# Editing a minibinder against Target of Nesh-SH3

The surface covered by this binder was a stretch of exposed beta strands, flanked by loops and mixing hydrophobic side chains with charged ones. It belonged to a fibronectin type-III domain of the human protein Target of Nesh-SH3.

Target sequence: KPLQLVVGTLTPSSVFLSWGFLINPHHDWTLPSHCPNDRFYTIRYREKDKEKKWIFQICPATETIVENLKPNTVYEFGVKDNVEGGIWSKIFNHKTVVG

Starting binder, 82 residues: SRRLERRDLRLLRRLVRIQRRLRREFGARVVVLMIEQPSGRFEPVVTVRRDTGAGEGQVQALLAEMRVLARQIAEVMYRLSQ

The predicted pose of the binder on its target:
Amino acid sequence: KPLQLVVGTLTPSSVFLSWGFLINPHHDWTLPSHCPNDRFYTIRYREKDKEKKWIFQICPATETIVENLKPNTVYEFGVKDNVEGGIWSKIFNHKTVVG
Amino acid sequence: SRRLERRDLRLLRRLVRIQRRLRREFGARVVVLMIEQPSGRFEPVVTVRRDTGAGEGQVQALLAEMRVLARQIAEVMYRLSQ
Repeated sequence: KPLQLVVGTLTPSSVFLSWGFLINPHHDWTLPSHCPNDRFYTIRYREKDKEKKWIFQICPATETIVENLKPNTVYEFGVKDNVEGGIWSKIFNHKTVVG
Repeated sequence: SRRLERRDLRLLRRLVRIQRRLRREFGARVVVLMIEQPSGRFEPVVTVRRDTGAGEGQVQALLAEMRVLARQIAEVMYRLSQ
């Protein structure tokens, strides 16, 4: 029921996110995402251990890029299906690369 | 109410349709963020990245509509957070 989230490095200030119920890491996740009608998601993220509030991003697909991050910095990421009873995924920690 | 209502879903669907249209028809990649303020209310931020400048007037009109919808959705998020 919780979504699985994959976080990948793009640049020192950005990351790629992809999610679903069953993600095959050997499958080509760069293919256009397939989303049922009216299905969309909310991403949340924040800098870890800084007592910051969550930033939320509304996503009409099963993938997105998160930009304007600090380099060399650990961020927390989560995703939720925007349906009644949808729950947040586990928090995934990811450190941006050194700029 | 602590539930999404049909009218809330209509707002979200309209926003998503505009977002998809901007990407498909104008190559405009739009990100809608909701930033929680100390008051507990949400500040929407609509950002755009484009490959070209074609159709700028139409793009700006659609972005203006998105900003109105985003503020309405931010109020829904506040209501649900109560």

All structures and binding outcomes here were predicted by computation, and none came from an experiment.

At the start, the binder's first strand paired with the backbone of target F56 and I58. Its first helix lay across target F40 and P60, while its second strand and second helix both met target F56. Each trial edited the baseline, meaning the best design so far. Target residues are always labelled as such, and all others are the binder's.

## Trial 1: R3F+R49A

R3F+R49A was predicted to be damaging. Loop residue R3 had only grazed target E84, but R49, on the second strand, had formed a salt bridge with target E67. The variant had no reliable pose. Alanine could not supply that charge, a plausible cause, though neither edit was tried alone.

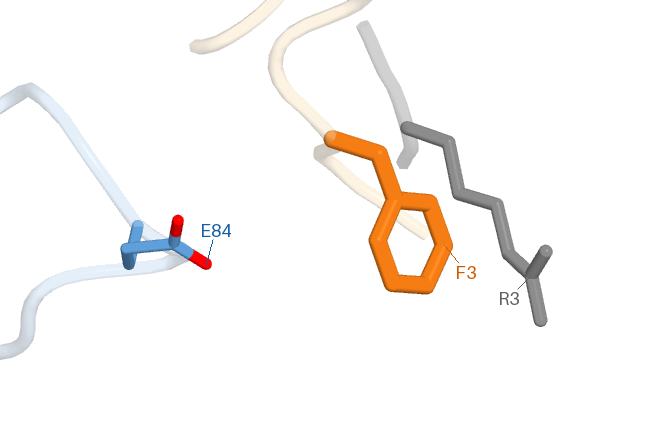
R3F near target E84, with the old side chain gray, the new one orange and the target residue blue. Throughout, dashed lines are the polar contacts of just the one model drawn; the text goes by what most predictions agree on, which may be fewer bonds.

## Trial 2: L33F+I35E

L33F+I35E, both in the first strand, gave a predicted loss. L33 had rested against target I55 and Q57, while I35 had no lasting partner. The variant could not be placed with confidence, so crowding by the ring and an awkward new charge both remained possible explanations.

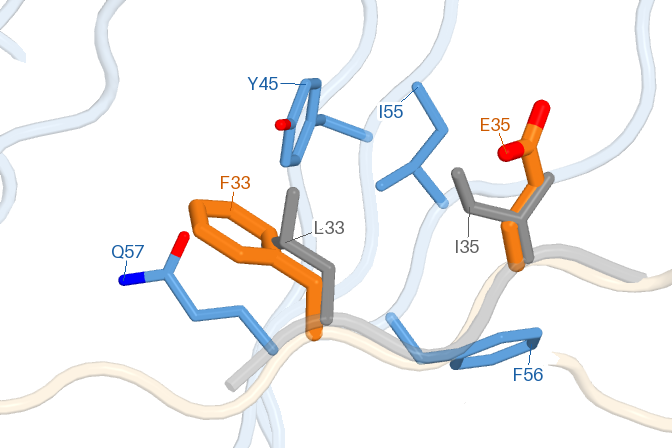
L33F+I35E beside target Y45, I55, F56 and Q57.

## Trial 3: L12A+V31A

The prediction for L12A+V31A was a loss. L12, in the first helix, had leaned on target F40, and V31, in the first strand, on target Q57. No dependable pose emerged. Shortening both to alanine probably removed useful packing surface.

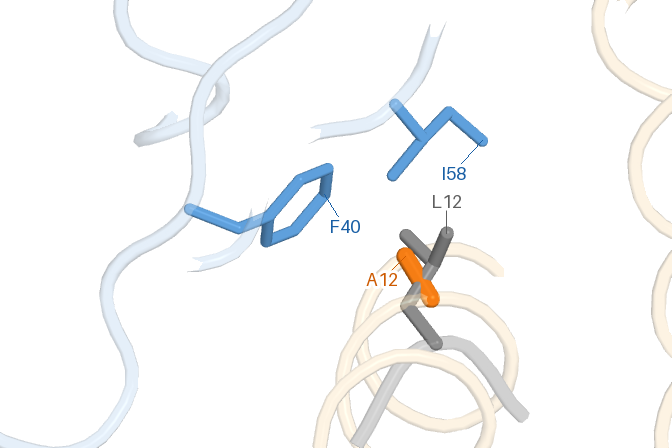
L12A with target F40 and I58.

## Trial 4: V16A+V32A

V16A+V32A was computed to be damaging, with the pose left uncertain. Helix residue V16 had touched target F40 and P60, and strand residue V32 had shared a backbone hydrogen bond with target I58. Alanine can still make that bond, so reduced packing or its weaker preference for strands seemed likelier causes.

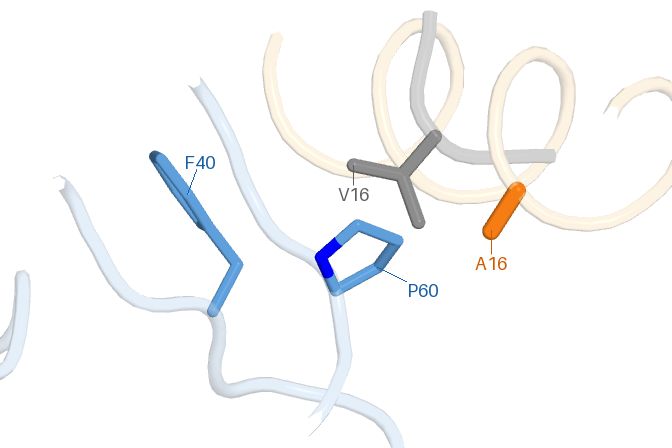
V16A beside target F40 and P60.

## Trial 5: L12V+Q19L

Editing the first helix with L12V+Q19L brought a predicted loss. L12 had met target F40 and Q19 had met target P60, but the variant found no convincing placement. Valine's shorter reach or the removal of glutamine's polar tip could have been responsible.

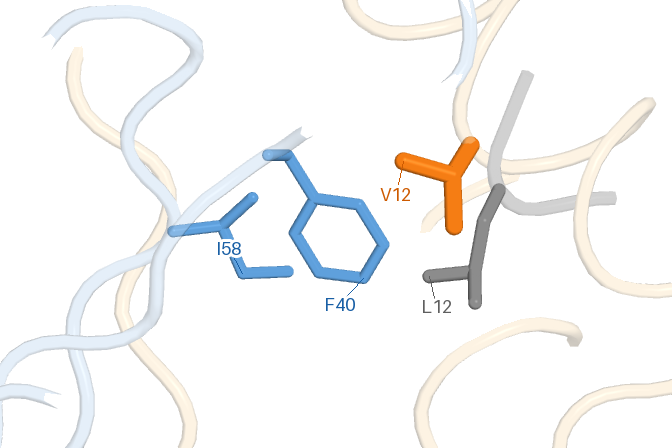
L12V near target F40 and I58.

## Trial 6: V16L+R20S

V16L+R20S was predicted to be damaging. V16 had sat against target F40 and P60, while R20, a helical turn away, had lain along that proline and hydrogen-bonded to its backbone. Serine was probably too short to do the same, although there was no trustworthy pose to check.

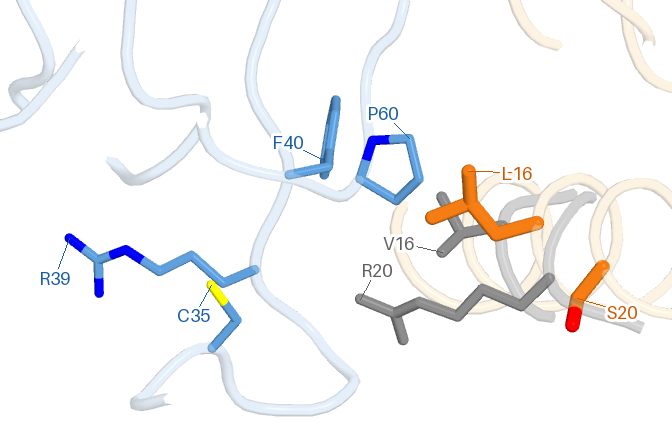
V16L+R20S among target C35, R39, F40 and P60.

## Trial 7: M34F+P38D

M34F+P38D was predicted to be advantageous and became the baseline. F34 kept methionine's backbone bond to target F56 and added packing against target I58, while neighboring I35 settled onto target I55. In the loop, D38 brushed target K53, where proline had made no steady contact. Fuller hydrophobic cover and complementary charge could each have helped.

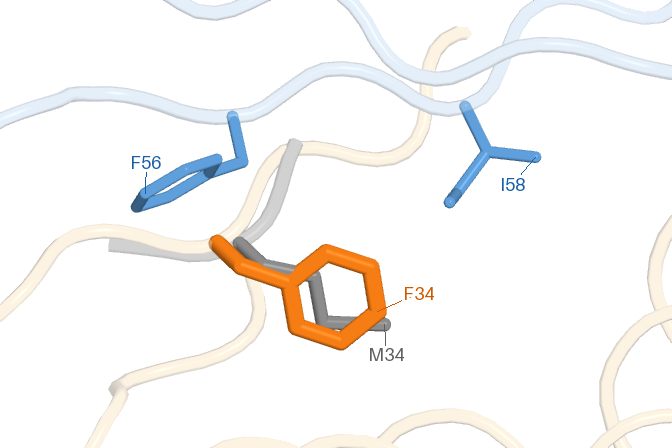
M34F with target F56 and I58.

## Trial 8: V16L+R17A

V16L+R17A was predicted to be tolerated, leaving the baseline unchanged. L16 kept target P60 but lost target F40, and A17 gave up a salt bridge to target D38. Elsewhere, L9 picked up target F40, perhaps compensating, while Q19 left target P60. In hindsight, R20S looked the likelier culprit in trial 6, although the baseline differed.

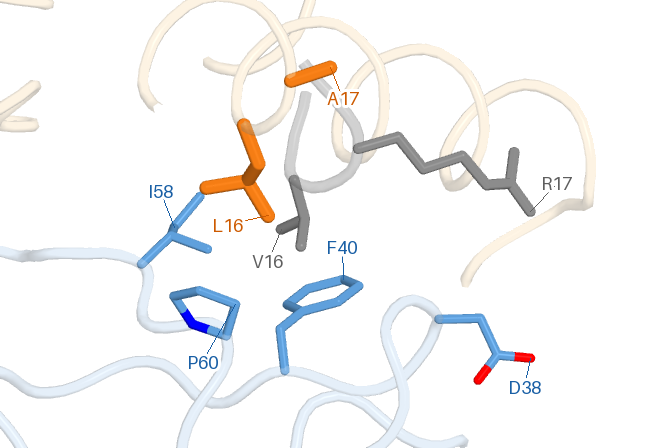
V16L+R17A near target D38, F40, I58 and P60.

## Trial 9: D51E+E75R

D51E+E75R produced a large predicted gain and was carried forward. Neither loop position 51 nor second-helix position 75 steadily touched the target, before or after. Elsewhere, V32 gained packing on target I58 as L15 lost it, and hydrogen bonds appeared from E36 to target W54 and from L80 to target K80. The effect was presumably indirect, since the contacts did not show how the edits caused it.

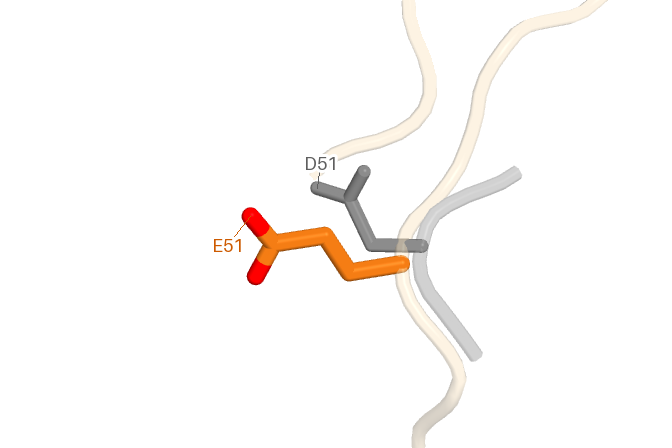
D51E, with no target residue close enough to draw.

## Trial 10: L15V+F42H

L15V+F42H came out neutral in the prediction and was not kept. V15 lost leucine's faint contact with target I58, while H42, on the second strand, met target F56 as phenylalanine had. One flat ring apparently stood in for another. New first-helix contacts with target N82, V83 and E84 brought no net benefit.

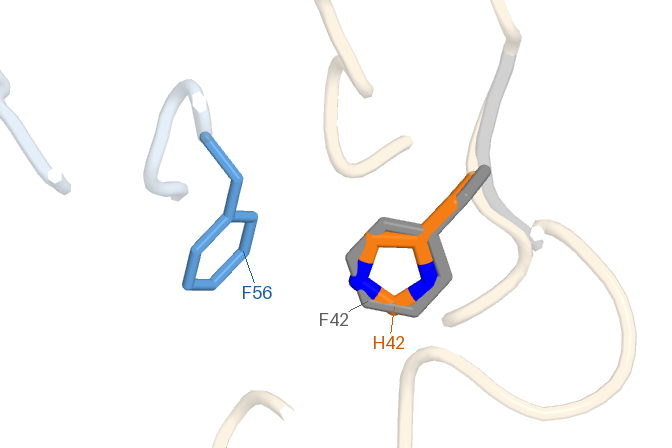
F42H beside target F56.

## Trial 11: Q19Y+E65R

A predicted loss followed Q19Y+E65R. Tyrosine retained glutamine's contact with target P60, and position 65, in the second helix, stayed off the interface. However, R20 stopped packing on that proline, and L80 and Q82 lost backbone hydrogen bonds to target K80. The bulky ring may have displaced its neighbor R20.

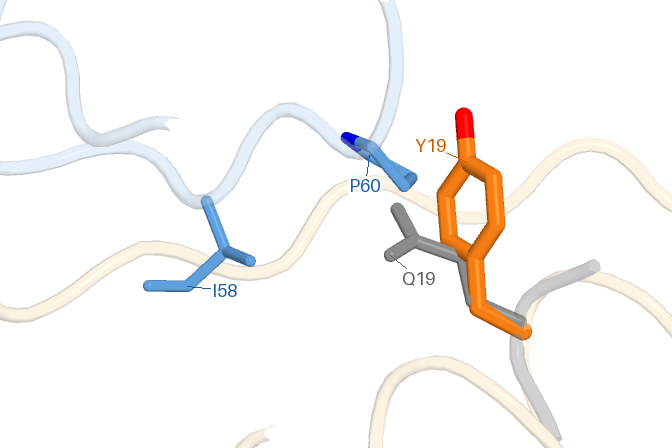
Q19Y with target I58 and P60.

## Trial 12: Q19Y+A54E

Q19Y+A54E was predicted to be severely damaging. Y19 again touched target P60 while R20 lost its packing there, and R13 also left target F40. Loop position 54 had no steady contact in either form. The repetition cast suspicion on tyrosine, but the contacts did not explain the larger loss.

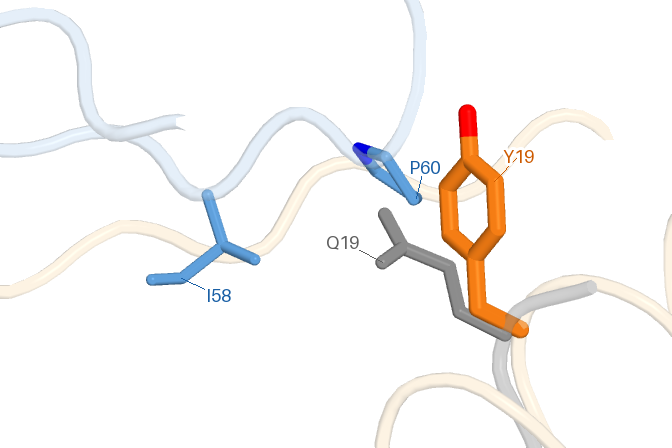
Q19Y beside target I58 and P60.

## Trial 13: R23E+R29H

R23E+R29H was computed to be tolerated, and the baseline stood. These positions, in the first helix and first strand, lacked stable target contacts before and after, although R13 gained packing on target D38. The two arginines appeared dispensable.

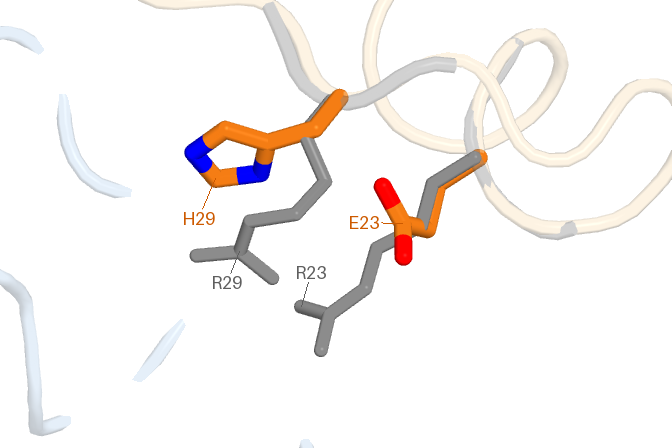
R23E+R29H, with no target residue near enough to show.

## Trial 14: F34T+D38L

F34T+D38L led to a large predicted loss. T34 touched target Q57, giving up phenylalanine's packing on target I58 and the backbone bond to target F56. L38 lost the salt bridge that binder D38 by then made with target K53. The second helix also shed contacts with target F56, K80 and W88. Either edit could have loosened the interface.

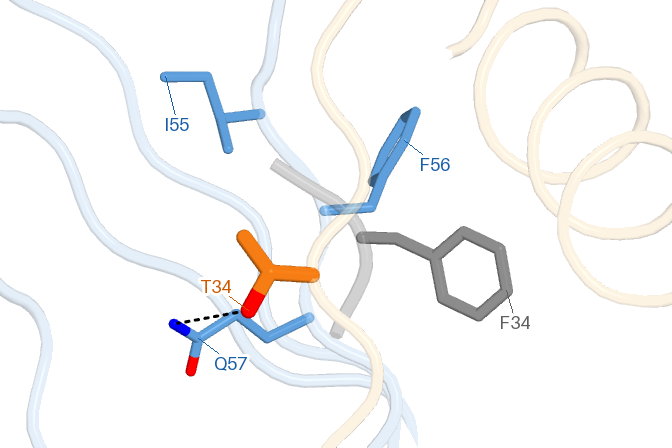
F34T with target I55, F56 and Q57, the old binder laid onto the new pose.

## Trial 15: L33Q+A54E

L33Q+A54E was predicted to be tolerated but was not adopted. Q33 preserved leucine's packing on target I55 and Q57 and added hydrogen bonds to target Y45 and Q57. Those bonds may only have repaid the cost of taking an amide out of water. E54 again made no steady contact, and its acceptance here pointed further toward Q19Y in trial 12.

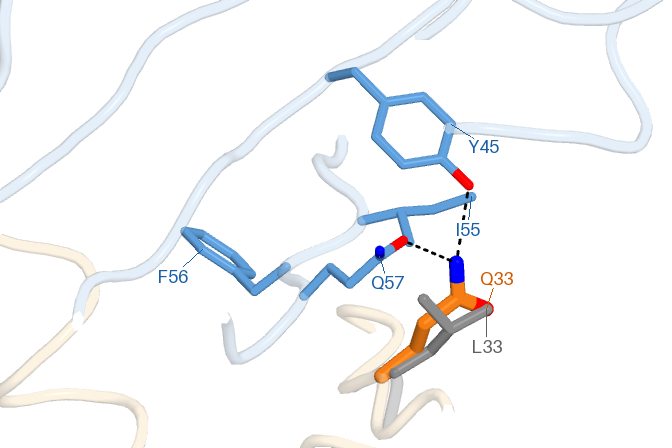
L33Q among target Y45, I55, F56 and Q57.

## Trial 16: R3Q+V31I

With R3Q+V31I there was neither a predicted gain nor a loss, so the baseline stayed. Q3 replaced a glancing contact at target G85 with a hydrogen bond to the backbone of target G86. I31 only skimmed target Q57, where valine had packed, and target E67. Hydrogen bonds lost at E36, S81 and Q82 perhaps offset the new one.

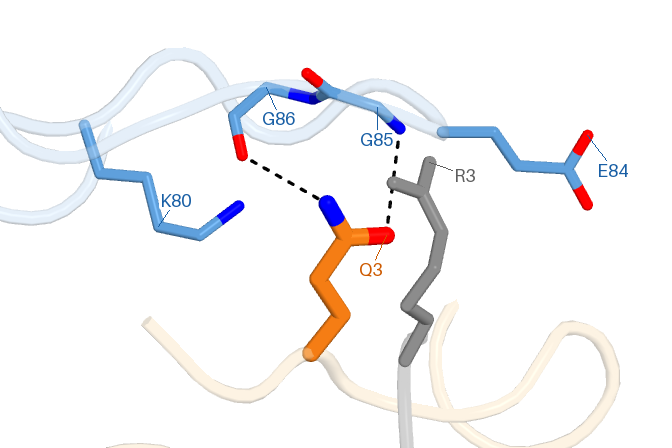
R3Q near target K80, E84, G85 and G86.

## Trial 17: L12P+L33V

L12P+L33V was modelled as strongly damaging. P12 kept target F40 but lost target I58, and V33 kept target Q57 but lost target I55. The binder shifted, and E36 no longer bonded to target W54. Proline, lacking a backbone NH, may have distorted the helix, though the shorter valine could also have contributed.

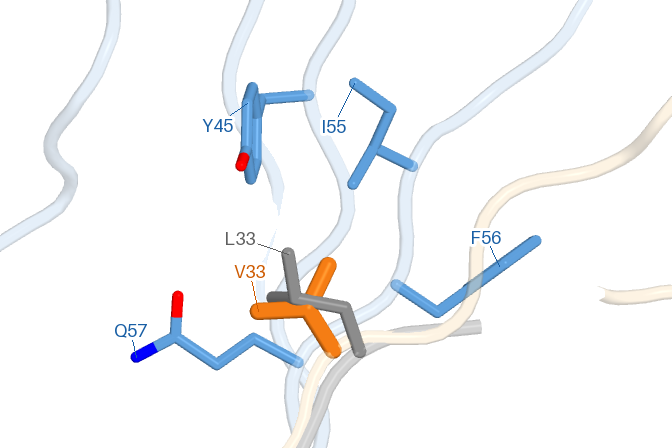
L33V with target Y45, I55, F56 and Q57.

## Trial 18: Q19R+Q37E

For Q19R+Q37E, the predicted loss was large. Q19 had rested on target P60, and Q37, in the first strand, had lightly touched target K53. With no reliable pose the cause stayed unclear, although a change at position 19 had once more accompanied a loss.

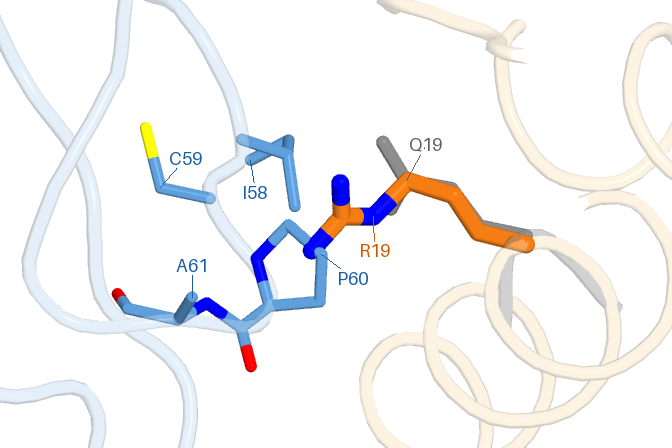
Q19R near target I58, C59, P60 and A61, the variant laid onto the earlier design's pose.

## The final design

The best design came from trial 9 and carried M34F+P38D+D51E+E75R. It showed a large predicted gain over the start, with a confidently modelled interface.

Final sequence: SRRLERRDLRLLRRLVRIQRRLRREFGARVVVLFIEQDSGRFEPVVTVRRETGAGEGQVQALLAEMRVLARQIARVMYRLSQ

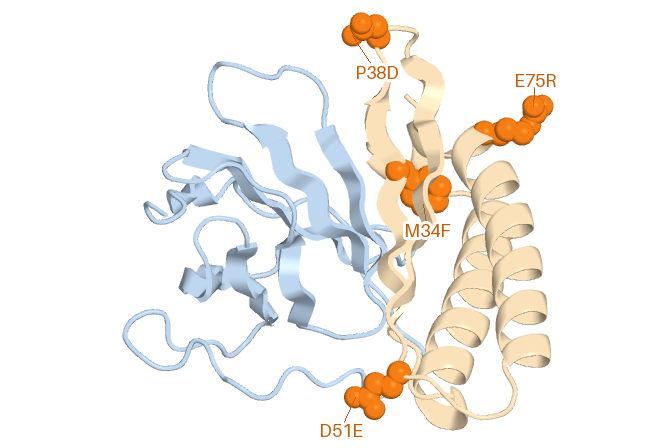
The whole final complex, with the target pale blue, the binder pale orange and side chains that differ from the start as orange spheres.

## What this target wants from a binder

The predictions favored a strand whose backbone at positions 32, 34 and 36 paired with target I58, F56 and W54. Phenylalanine at 34, covering target I58, was favored together with aspartate at 38, facing target K53. Position 33 accepted leucine or glutamine, both long enough to reach target I55 and Q57.

Over target F40 and P60, the favored helix carried aliphatic L12 and V16, glutamine at 19 and a long, hydrogen-bonding arginine at 20. Target F56 accepted a phenylalanine or histidine ring at 42, alongside M77. R6 and R49 formed salt bridges with target E84 and E67, and the binder's last residues hydrogen-bonded to target K80 and W88. E51 and R75 were favored as a pair despite lying off the interface.

Because every edit had a partner, individual blame remained an inference. Still, the predictions argued against replacing Q19, putting small residues or proline at 12, shortening R20 or R49, and removing F34 and D38 together. They also showed that a new contact alone did not ensure a gain.